Minibinder design against a DUF4783 domain-containing protein

The target was a DUF4783 domain-containing protein from Emticicia.

Target sequence: MKYLMSAIVFIFLTSATRPNDDDSKRSREDNELADRIRMSFRGGNPRMLASCLNQHVELVIDSEKIDFQKISAQQAEQIFKSFFQKNPPLAFQYVYQGASNADLRYSVGTYRSRNKDFLVYILVRRADANKYVIDTIQFREG

Starting binder: MSEEEEEEEEEEREERREEVKKEFREFSKEVNKEFYSAPPDSPEYPKVARKAAKMFREWLKRRFP

Co-folded model of the target and the binder:
Amino acid sequence: MKYLMSAIVFIFLTSATRPNDDDSKRSREDNELADRIRMSFRGGNPRMLASCLNQHVELVIDSEKIDFQKISAQQAEQIFKSFFQKNPPLAFQYVYQGASNADLRYSVGTYRSRNKDFLVYILVRRADANKYVIDTIQFREG
Amino acid sequence: MSEEEEEEEEEEREERREEVKKEFREFSKEVNKEFYSAPPDSPEYPKVARKAAKMFREWLKRRFP
């Protein structure tokens, strides 16, 4: 029996490169947020992840039947703490990152844990000239 | 610009944000079905992930032409 070596690692580097005008500054702050999110997941760090949120955020964790349209970053931190305790991190990778205009970014990542894997859907909004925040974060499993 | 006009503009922006959040929520469910149409460790998954990424890109073009 032969096993294919494989393409188990599947990173599609899709970047919303500067499709338009003067996006370079927003790309830096956006990249910094994306990196902080990645580090938060890889470390299972609820406080760091919550620091990426708007003051209020939409949070979905479908496996826990969590569906809050508006929750404070502080309340979300406690939910993230429980989530990371139940699902200790093994890896996080972005599958897709895109942009629609200067103010919005869309991301999907894979969060792998020892127990189960999740897709993480993230809507990022520009809160002001120098700051991007998570407006929606959703954890979905199959 | 008057204060009333500034308040109206902020309300319109908030309504647009809420509409985008609603659409993103519903669209994410559809994309999730696509991502889970093959196991992540299968040879088919790179094709599935490309299709899901294309769905995001096309949705962006429709929503924000």

All structures here, and the effect of every mutation, were predicted by computer rather than measured.

1. The first variant combined E8→L and S28→G in the binder's first helix. E8 had no stable contact with the target, while S28 lay against target Y121 and hydrogen-bonded to Q138. The pair was computed to be unfavorable, so the starting design remained the baseline, the best design so far. The variant could not be placed reliably on the target, and neither mutation could be singled out as the cause.

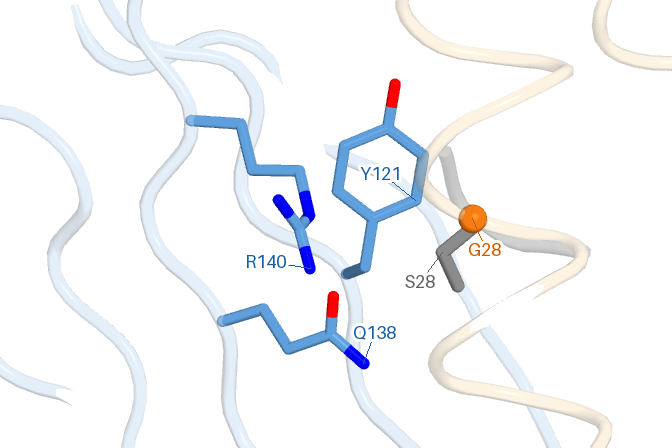
S28→G beside target Y121, Q138 and R140, with the old side chain in gray, the new residue in orange and target residues in blue. Each close-up shows one of several predicted models, with close polar atoms joined by dashes; some don't hold up in repeat predictions, and the text doesn't count them.

2. Y36→S shortened a first-helix residue that rested on target L119, E141 and G142. The modelled interface deteriorated, and the baseline stood. No dependable binding mode emerged. Since this was the only mutation, the tyrosine evidently mattered, probably because its ring covered surface that serine could not reach.

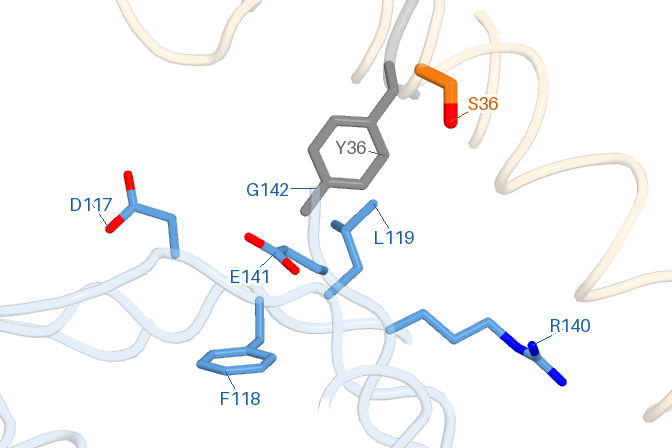
Y36→S with target L119, E141 and G142.

3. N32→S came with A49→Y in the second helix. N32 packed against target Y121 and R140 and hydrogen-bonded to Y121 and the backbone of E141; A49 only grazed target F12. By the model, this variant was less likely to bind, and it was dropped. Its position on the target was uncertain. Serine may have filled the site poorly, or tyrosine may have crowded a space that suited alanine.

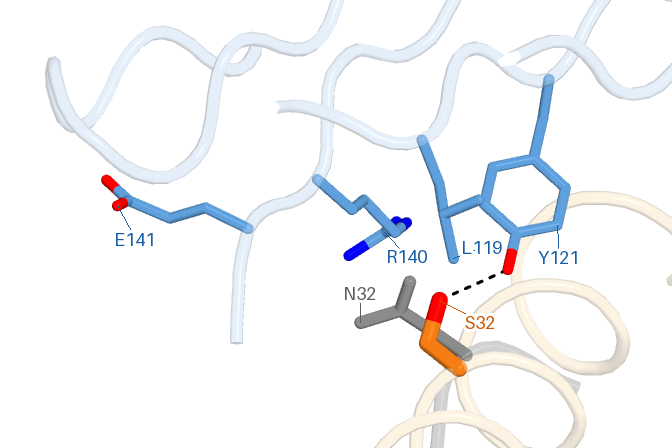
N32→S among target L119, Y121, R140 and E141.

4. R17→F in the first helix was paired with F64→A in the C-terminal tail. R17 lay against target R125, putting like charges together, and F64 covered target S100, L104 and Y106. The modelled interface improved, and this variant became the baseline. F17 packed on target L104, L123, R125 and D135, while A64 only brushed S100. Binder E14 and K21 gained salt bridges to target R125 and D135, respectively. Trading a repelled charge for a ring beside the target's leucines was the likeliest benefit, though it was not tested alone.

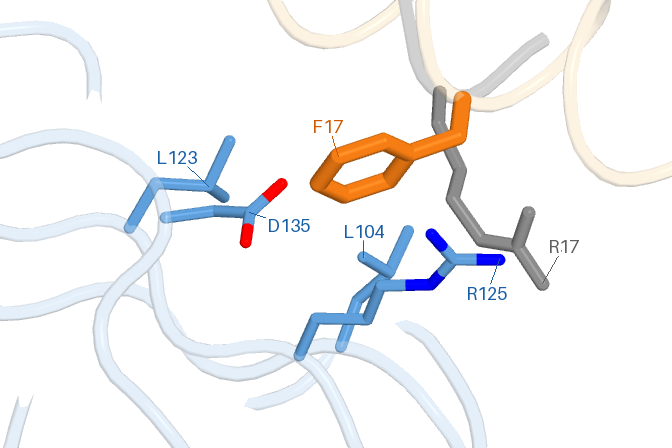
R17→F with target L104, L123, R125 and D135.

5. F24→S and N32→Y altered the middle of the first helix. F24 sat among target Y106, Y121, I122, L123 and T136, and N32 held its hydrogen bonds to Y121 and E141. The combination was computed to be strongly unfavorable and was discarded. The model found no convincing placement. Serine would have left a largely hydrophobic patch uncovered, and tyrosine may have been too bulky at position 32.

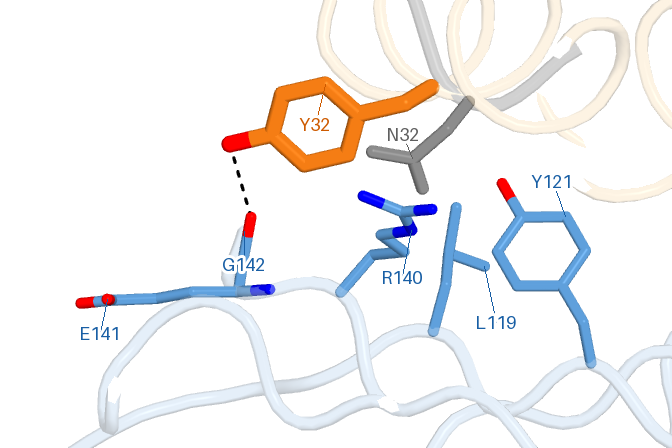
N32→Y near target L119, Y121, R140 and E141.

6. E14→H and R25→Q replaced charged residues in the first helix. E14 formed a salt bridge with target R125, and R25 formed them with target E58 and D67. This variant was much less likely to bind, by the model, and the baseline was kept. It had no reliable docked arrangement. Losing charge complementarity on both the basic and acidic parts of the site was a plausible cause.

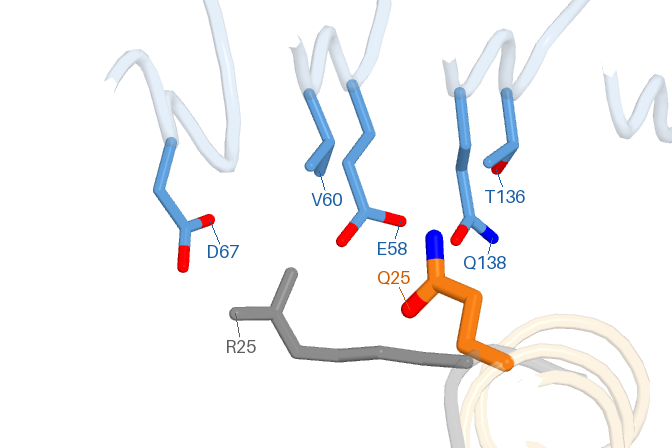
R25→Q near target E58 and D67, with the variant laid onto the earlier design's pose.

7. F24→V and F35→V exchanged first-helix rings for small branched side chains. F24 occupied the patch around target Y106, Y121 and L123, while F35 touched target V95 and L119. The modelled interface deteriorated sharply, and neither mutation was retained. The orientation of the binder was again unresolved. Valine preserved hydrophobicity but probably lacked the reach, and it also favors a helix less than phenylalanine does.

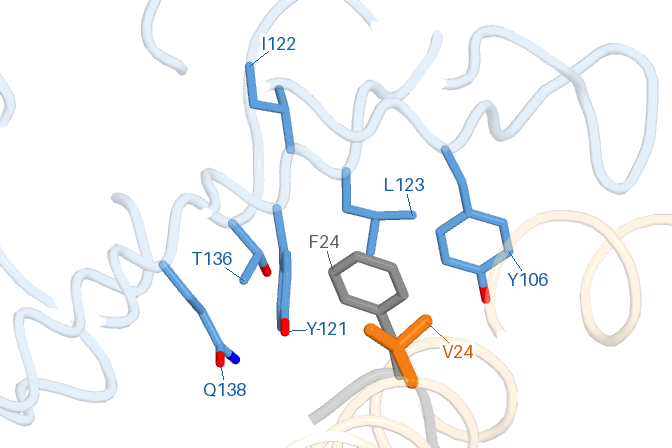
F24→V facing target Y106, Y121, I122, L123 and T136.

8. S28→G returned, now with L60→D and R63→H at the end of the second helix. S28 contacted target Y121 and Q138, L60 packed on target Y96, G98, S100 and Y106, and R63 lightly touched S100 and Y106. The set was computed to be strongly favorable and formed the new baseline. D60 hydrogen-bonded to target Y96 and Y106, and H63 made a backbone hydrogen bond with N101. G28 made little contact, but binder F24 and F56 gained backbone hydrogen bonds with target Q138 and Y106, respectively, and F27 reached Y106. Some packing by binder V20, F35 and Y36 was lost. Aspartate plausibly suited the tyrosine hydroxyls, and glycine may have let the helix settle closer. Glycine had also appeared in the unfavorable first variant, however, and no mutation could be credited individually.

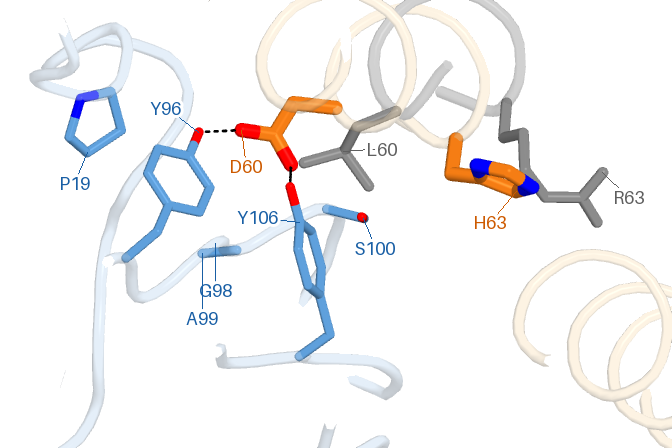
L60→D and R63→H near target Y96, G98, S100 and Y106.

9. A53→L enlarged a second-helix residue that just reached target F12. By the model, the variant was more likely to bind, and it was carried forward. L53 packed against target F12, T17 and Y96, although binder H63 lost its hydrogen bond with N101. The gain belonged to this single mutation, most likely because leucine filled space between the target's aromatic rings.

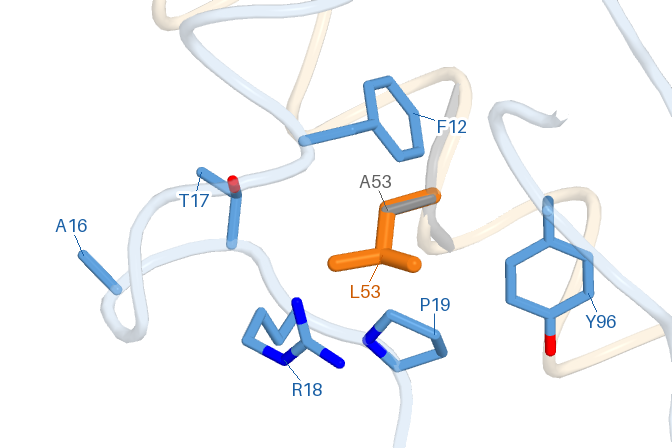
A53→L with target F12, T17 and Y96.

10. F56→M in the second helix accompanied A64→R in the tail. F56 packed on target F12, Y96 and V108 and had a backbone hydrogen bond with Y106; A64 skimmed target A99, S100 and N101. The result was computed to be unfavorable, leaving the baseline unchanged. M56 kept Y96 and V108 but lost the F12 contact and the hydrogen bond, and R64 made only glancing contacts. A flexible methionine probably fitted this aromatic site less well than a flat ring.

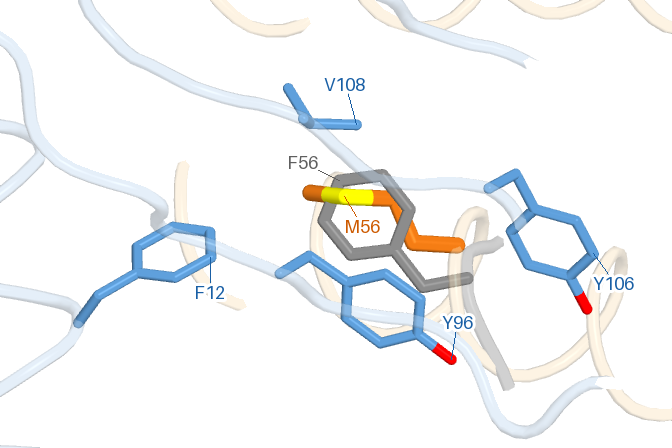
F56→M among target F12, Y96, Y106 and V108.

11. Y36→S was tried again, together with W59→F in the second helix. Y36 now touched target L4, E141 and G142, and W59 leaned on target Y106. The modelled interface deteriorated substantially, and the variant was set aside. F59 still reached Y106, but S36 held no lasting contact. Nearby, binder N32, F35 and P40 lost packing on target Y121, F12 and Y3, respectively. As in variant 2, removing the tyrosine appeared to loosen this end of the interface.

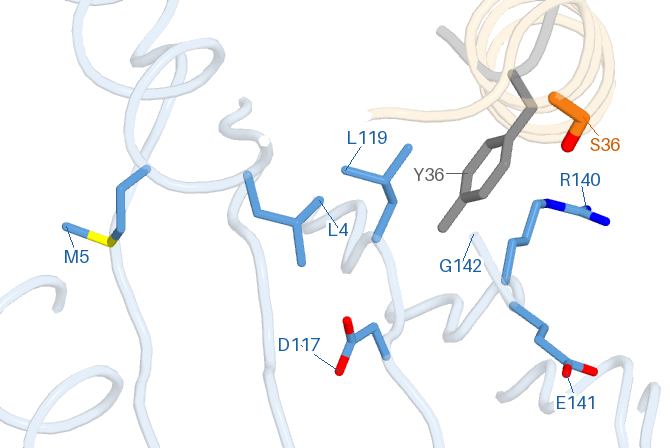
Y36→S with target L4, E141 and G142.

12. R57→Y changed a second-helix residue in marginal contact with target Y96. The modelled interface was essentially unchanged, and the baseline kept its arginine. Y57 did pack on Y96, so added contact at this position did not in itself bring a predicted benefit.

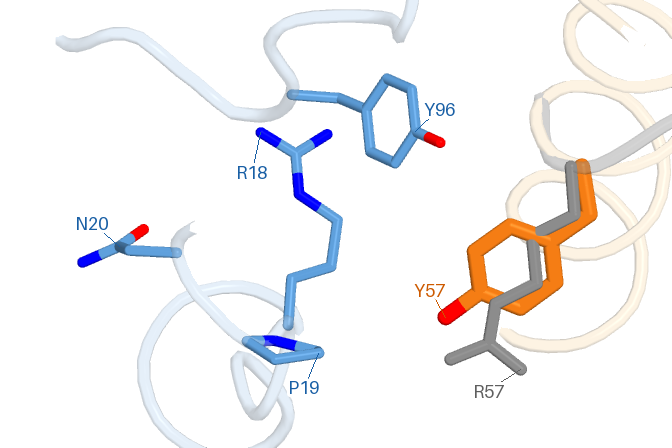
R57→Y beside target Y96.

13. F17→L was combined with Y45→H and R50→F in the second helix. F17 touched target D103, L104 and R125, Y45 lay along the target's N-terminal helix at L4, A7, I8 and I11, and R50 had no persistent partner. The variant was far less likely to bind, by the model, and was not kept. L17 retained only L104, neither H45 nor F50 engaged the target steadily, and binder N32, F35 and P40 lost packing. The smaller, more polar histidine probably suited the hydrophobic helix poorly, though reduced coverage at position 17 may also have contributed.

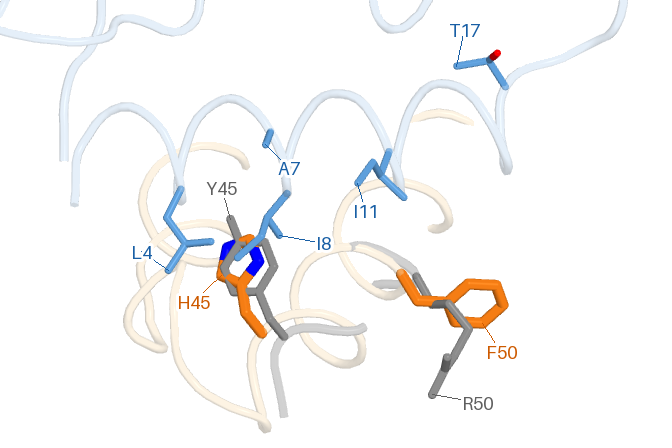
Y45→H and R50→F, shown with target L4, A7, I8, I11 and T17.

14. F17→W and N32→T both fell in the first helix. F17 contacted target D103, L104 and R125, while N32 packed on target Y121 and R140 and hydrogen-bonded to Y121 and E141. Together they were computed to be favorable, and the baseline took on both. W17 spread over target L104, L123, R125 and D135 and hydrogen-bonded to D135. T32 kept the Y121 hydrogen bonds, gave up the one to E141 and added packing on L119. Binder H63 regained its bond with N101. Tryptophan offered a wider ring with a hydrogen-bond donor, and threonine had a methyl group that serine lacked; either could have helped.

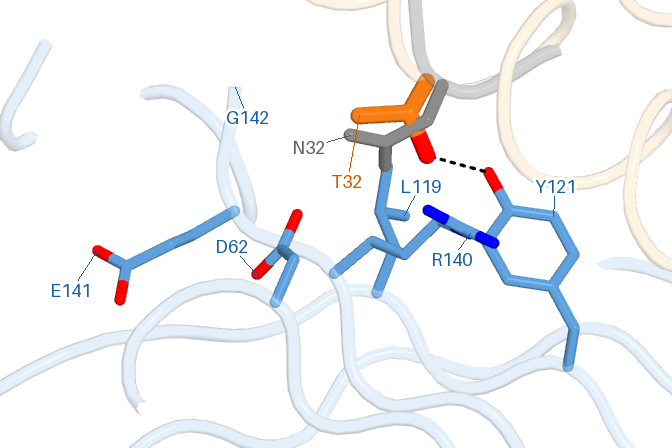
N32→T among target L119, Y121, R140 and E141.

15. W17→V and V20→W moved the large ring one turn along the first helix. W17 covered target L104, L123, R125 and D135, whereas V20 touched only L104. The modelled interface deteriorated, so the baseline held. W20 reached target L104, Y106 and L123, and V17 touched D103 and L104, but the binder shifted. Its F24 lost packing on target I122 and T136 and the backbone hydrogen bond with Q138. The relocated bulk seemed to displace the helix from its seat.

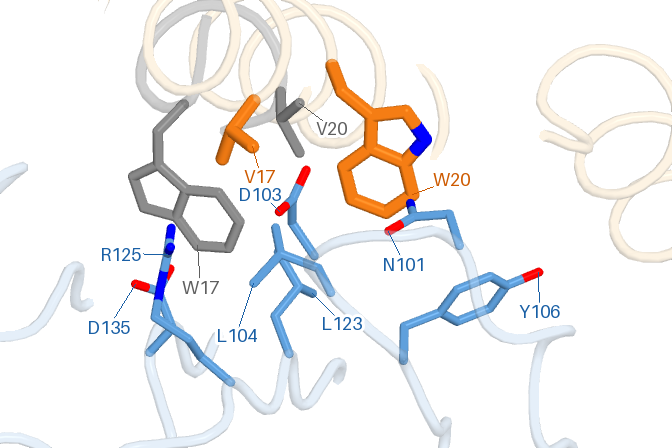
W17→V and V20→W with target D103, L104, Y106, L123, R125 and D135.

16. E14→Q and K21→Y neutralized the charges flanking binder W17. E14 formed a salt bridge with target R125, and K21 formed one with target D135. The pair was computed to be highly unfavorable and was rejected. Q14 had no regular contact. Y21 packed on target L123 and D135 and hydrogen-bonded to D135, while W17 lost those same interactions. The tyrosine apparently competed with the tryptophan, on top of the loss of the salt bridges.

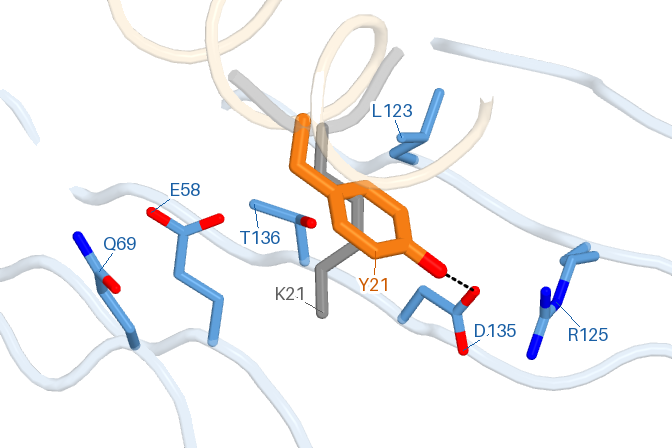
K21→Y near target L123, R125 and D135.

17. F56→Y and R57→Q in the second helix came with P65→I at the C-terminus. F56 packed on target F12, Y96 and V108, R57 grazed Y96, and P65 had no consistent contact. By the model, binding became much less likely, and the baseline stayed. Y56 lost F12 but kept its other contacts, Q57 still grazed Y96, and I65 made a backbone hydrogen bond with target N101. Farther away, binder Y36 lost target M1 and L4, and R25 lost Q69. The added hydroxyl may have disturbed the fit near F12, but the contacts did not fully explain so large a decline.

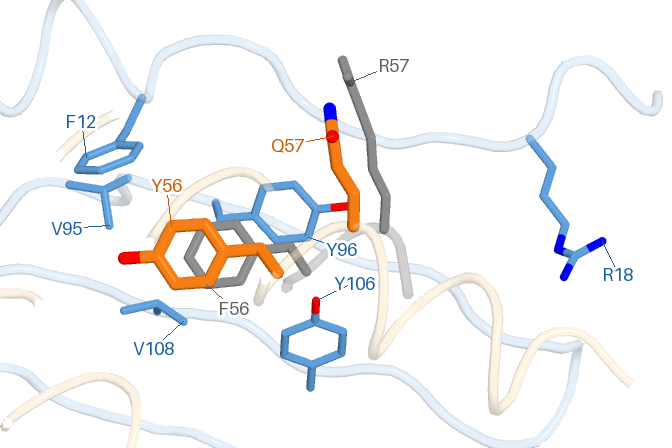
F56→Y and R57→Q with target F12, Y96, Y106 and V108.

18. W17→F and E34→M in the first helix were joined by W59→Y in the second. W17 lay across target L104, L123, R125 and D135, E34 made no sustained contact, and W59 rested on target Y106. The modelled interface deteriorated markedly, and the variant was dropped. F17 lost L123 and D135, including the hydrogen bond, and M34 found no partner. Y59 still touched Y106, but binder D60 lost its hydrogen bond to that residue. Shrinking either tryptophan could have been responsible.

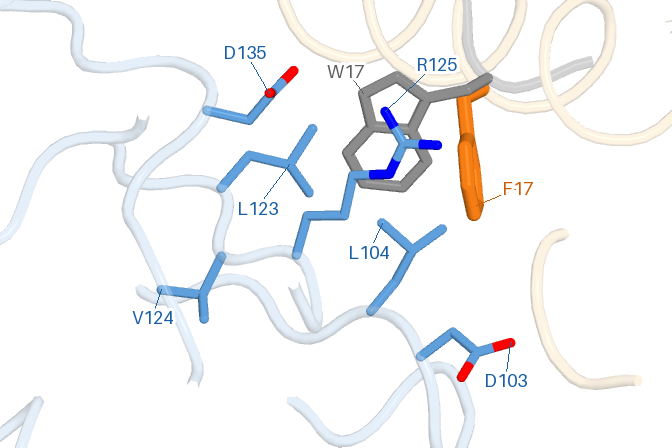
W17→F with target L104, L123, R125 and D135.

The best design was variant 14, which carried R17→W, S28→G, N32→T, A53→L, L60→D, R63→H and F64→A. By the model, it was far more likely to bind than the starting design, and its interface was predicted with confidence.

Final binder: MSEEEEEEEEEEREERWEEVKKEFREFGKEVTKEFYSAPPDSPEYPKVARKALKMFREWDKRHAP

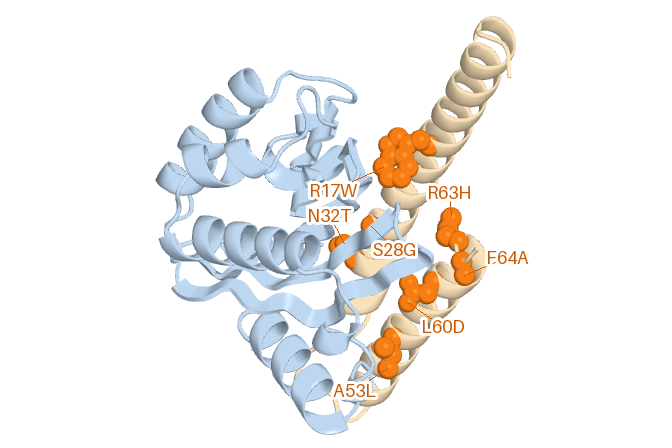
The whole final complex, with the target in pale blue, the binder in pale orange and the side chains that differ from the start as orange spheres.

The predictions favored large aromatic side chains across the target's strands: binder W17 over target L104, L123, R125 and D135, F24 around target Y106, Y121 and L123, and F56 against target F12, Y96 and V108. Binder F35, Y36, Y45 and L53 extended this packing onto the target's N-terminal segment. Only the preferences for tyrosine over serine at 36 and leucine over alanine at 53 were isolated; the others were inferred from combined mutations.

The favored polar residues matched specific partners. Binder E14, K21 and R25 paired with target R125, D135 and E58, respectively, a compact T32 hydrogen-bonded to target Y121, and D60 met target Y96 and Y106, with binder W59 alongside. The predictions argued against a positive charge at 17 facing target R125, neutralizing the salt bridges, shrinking the main aromatic residues, and placing bulky rings at 20 or 21, where they appeared to disturb the neighboring contacts.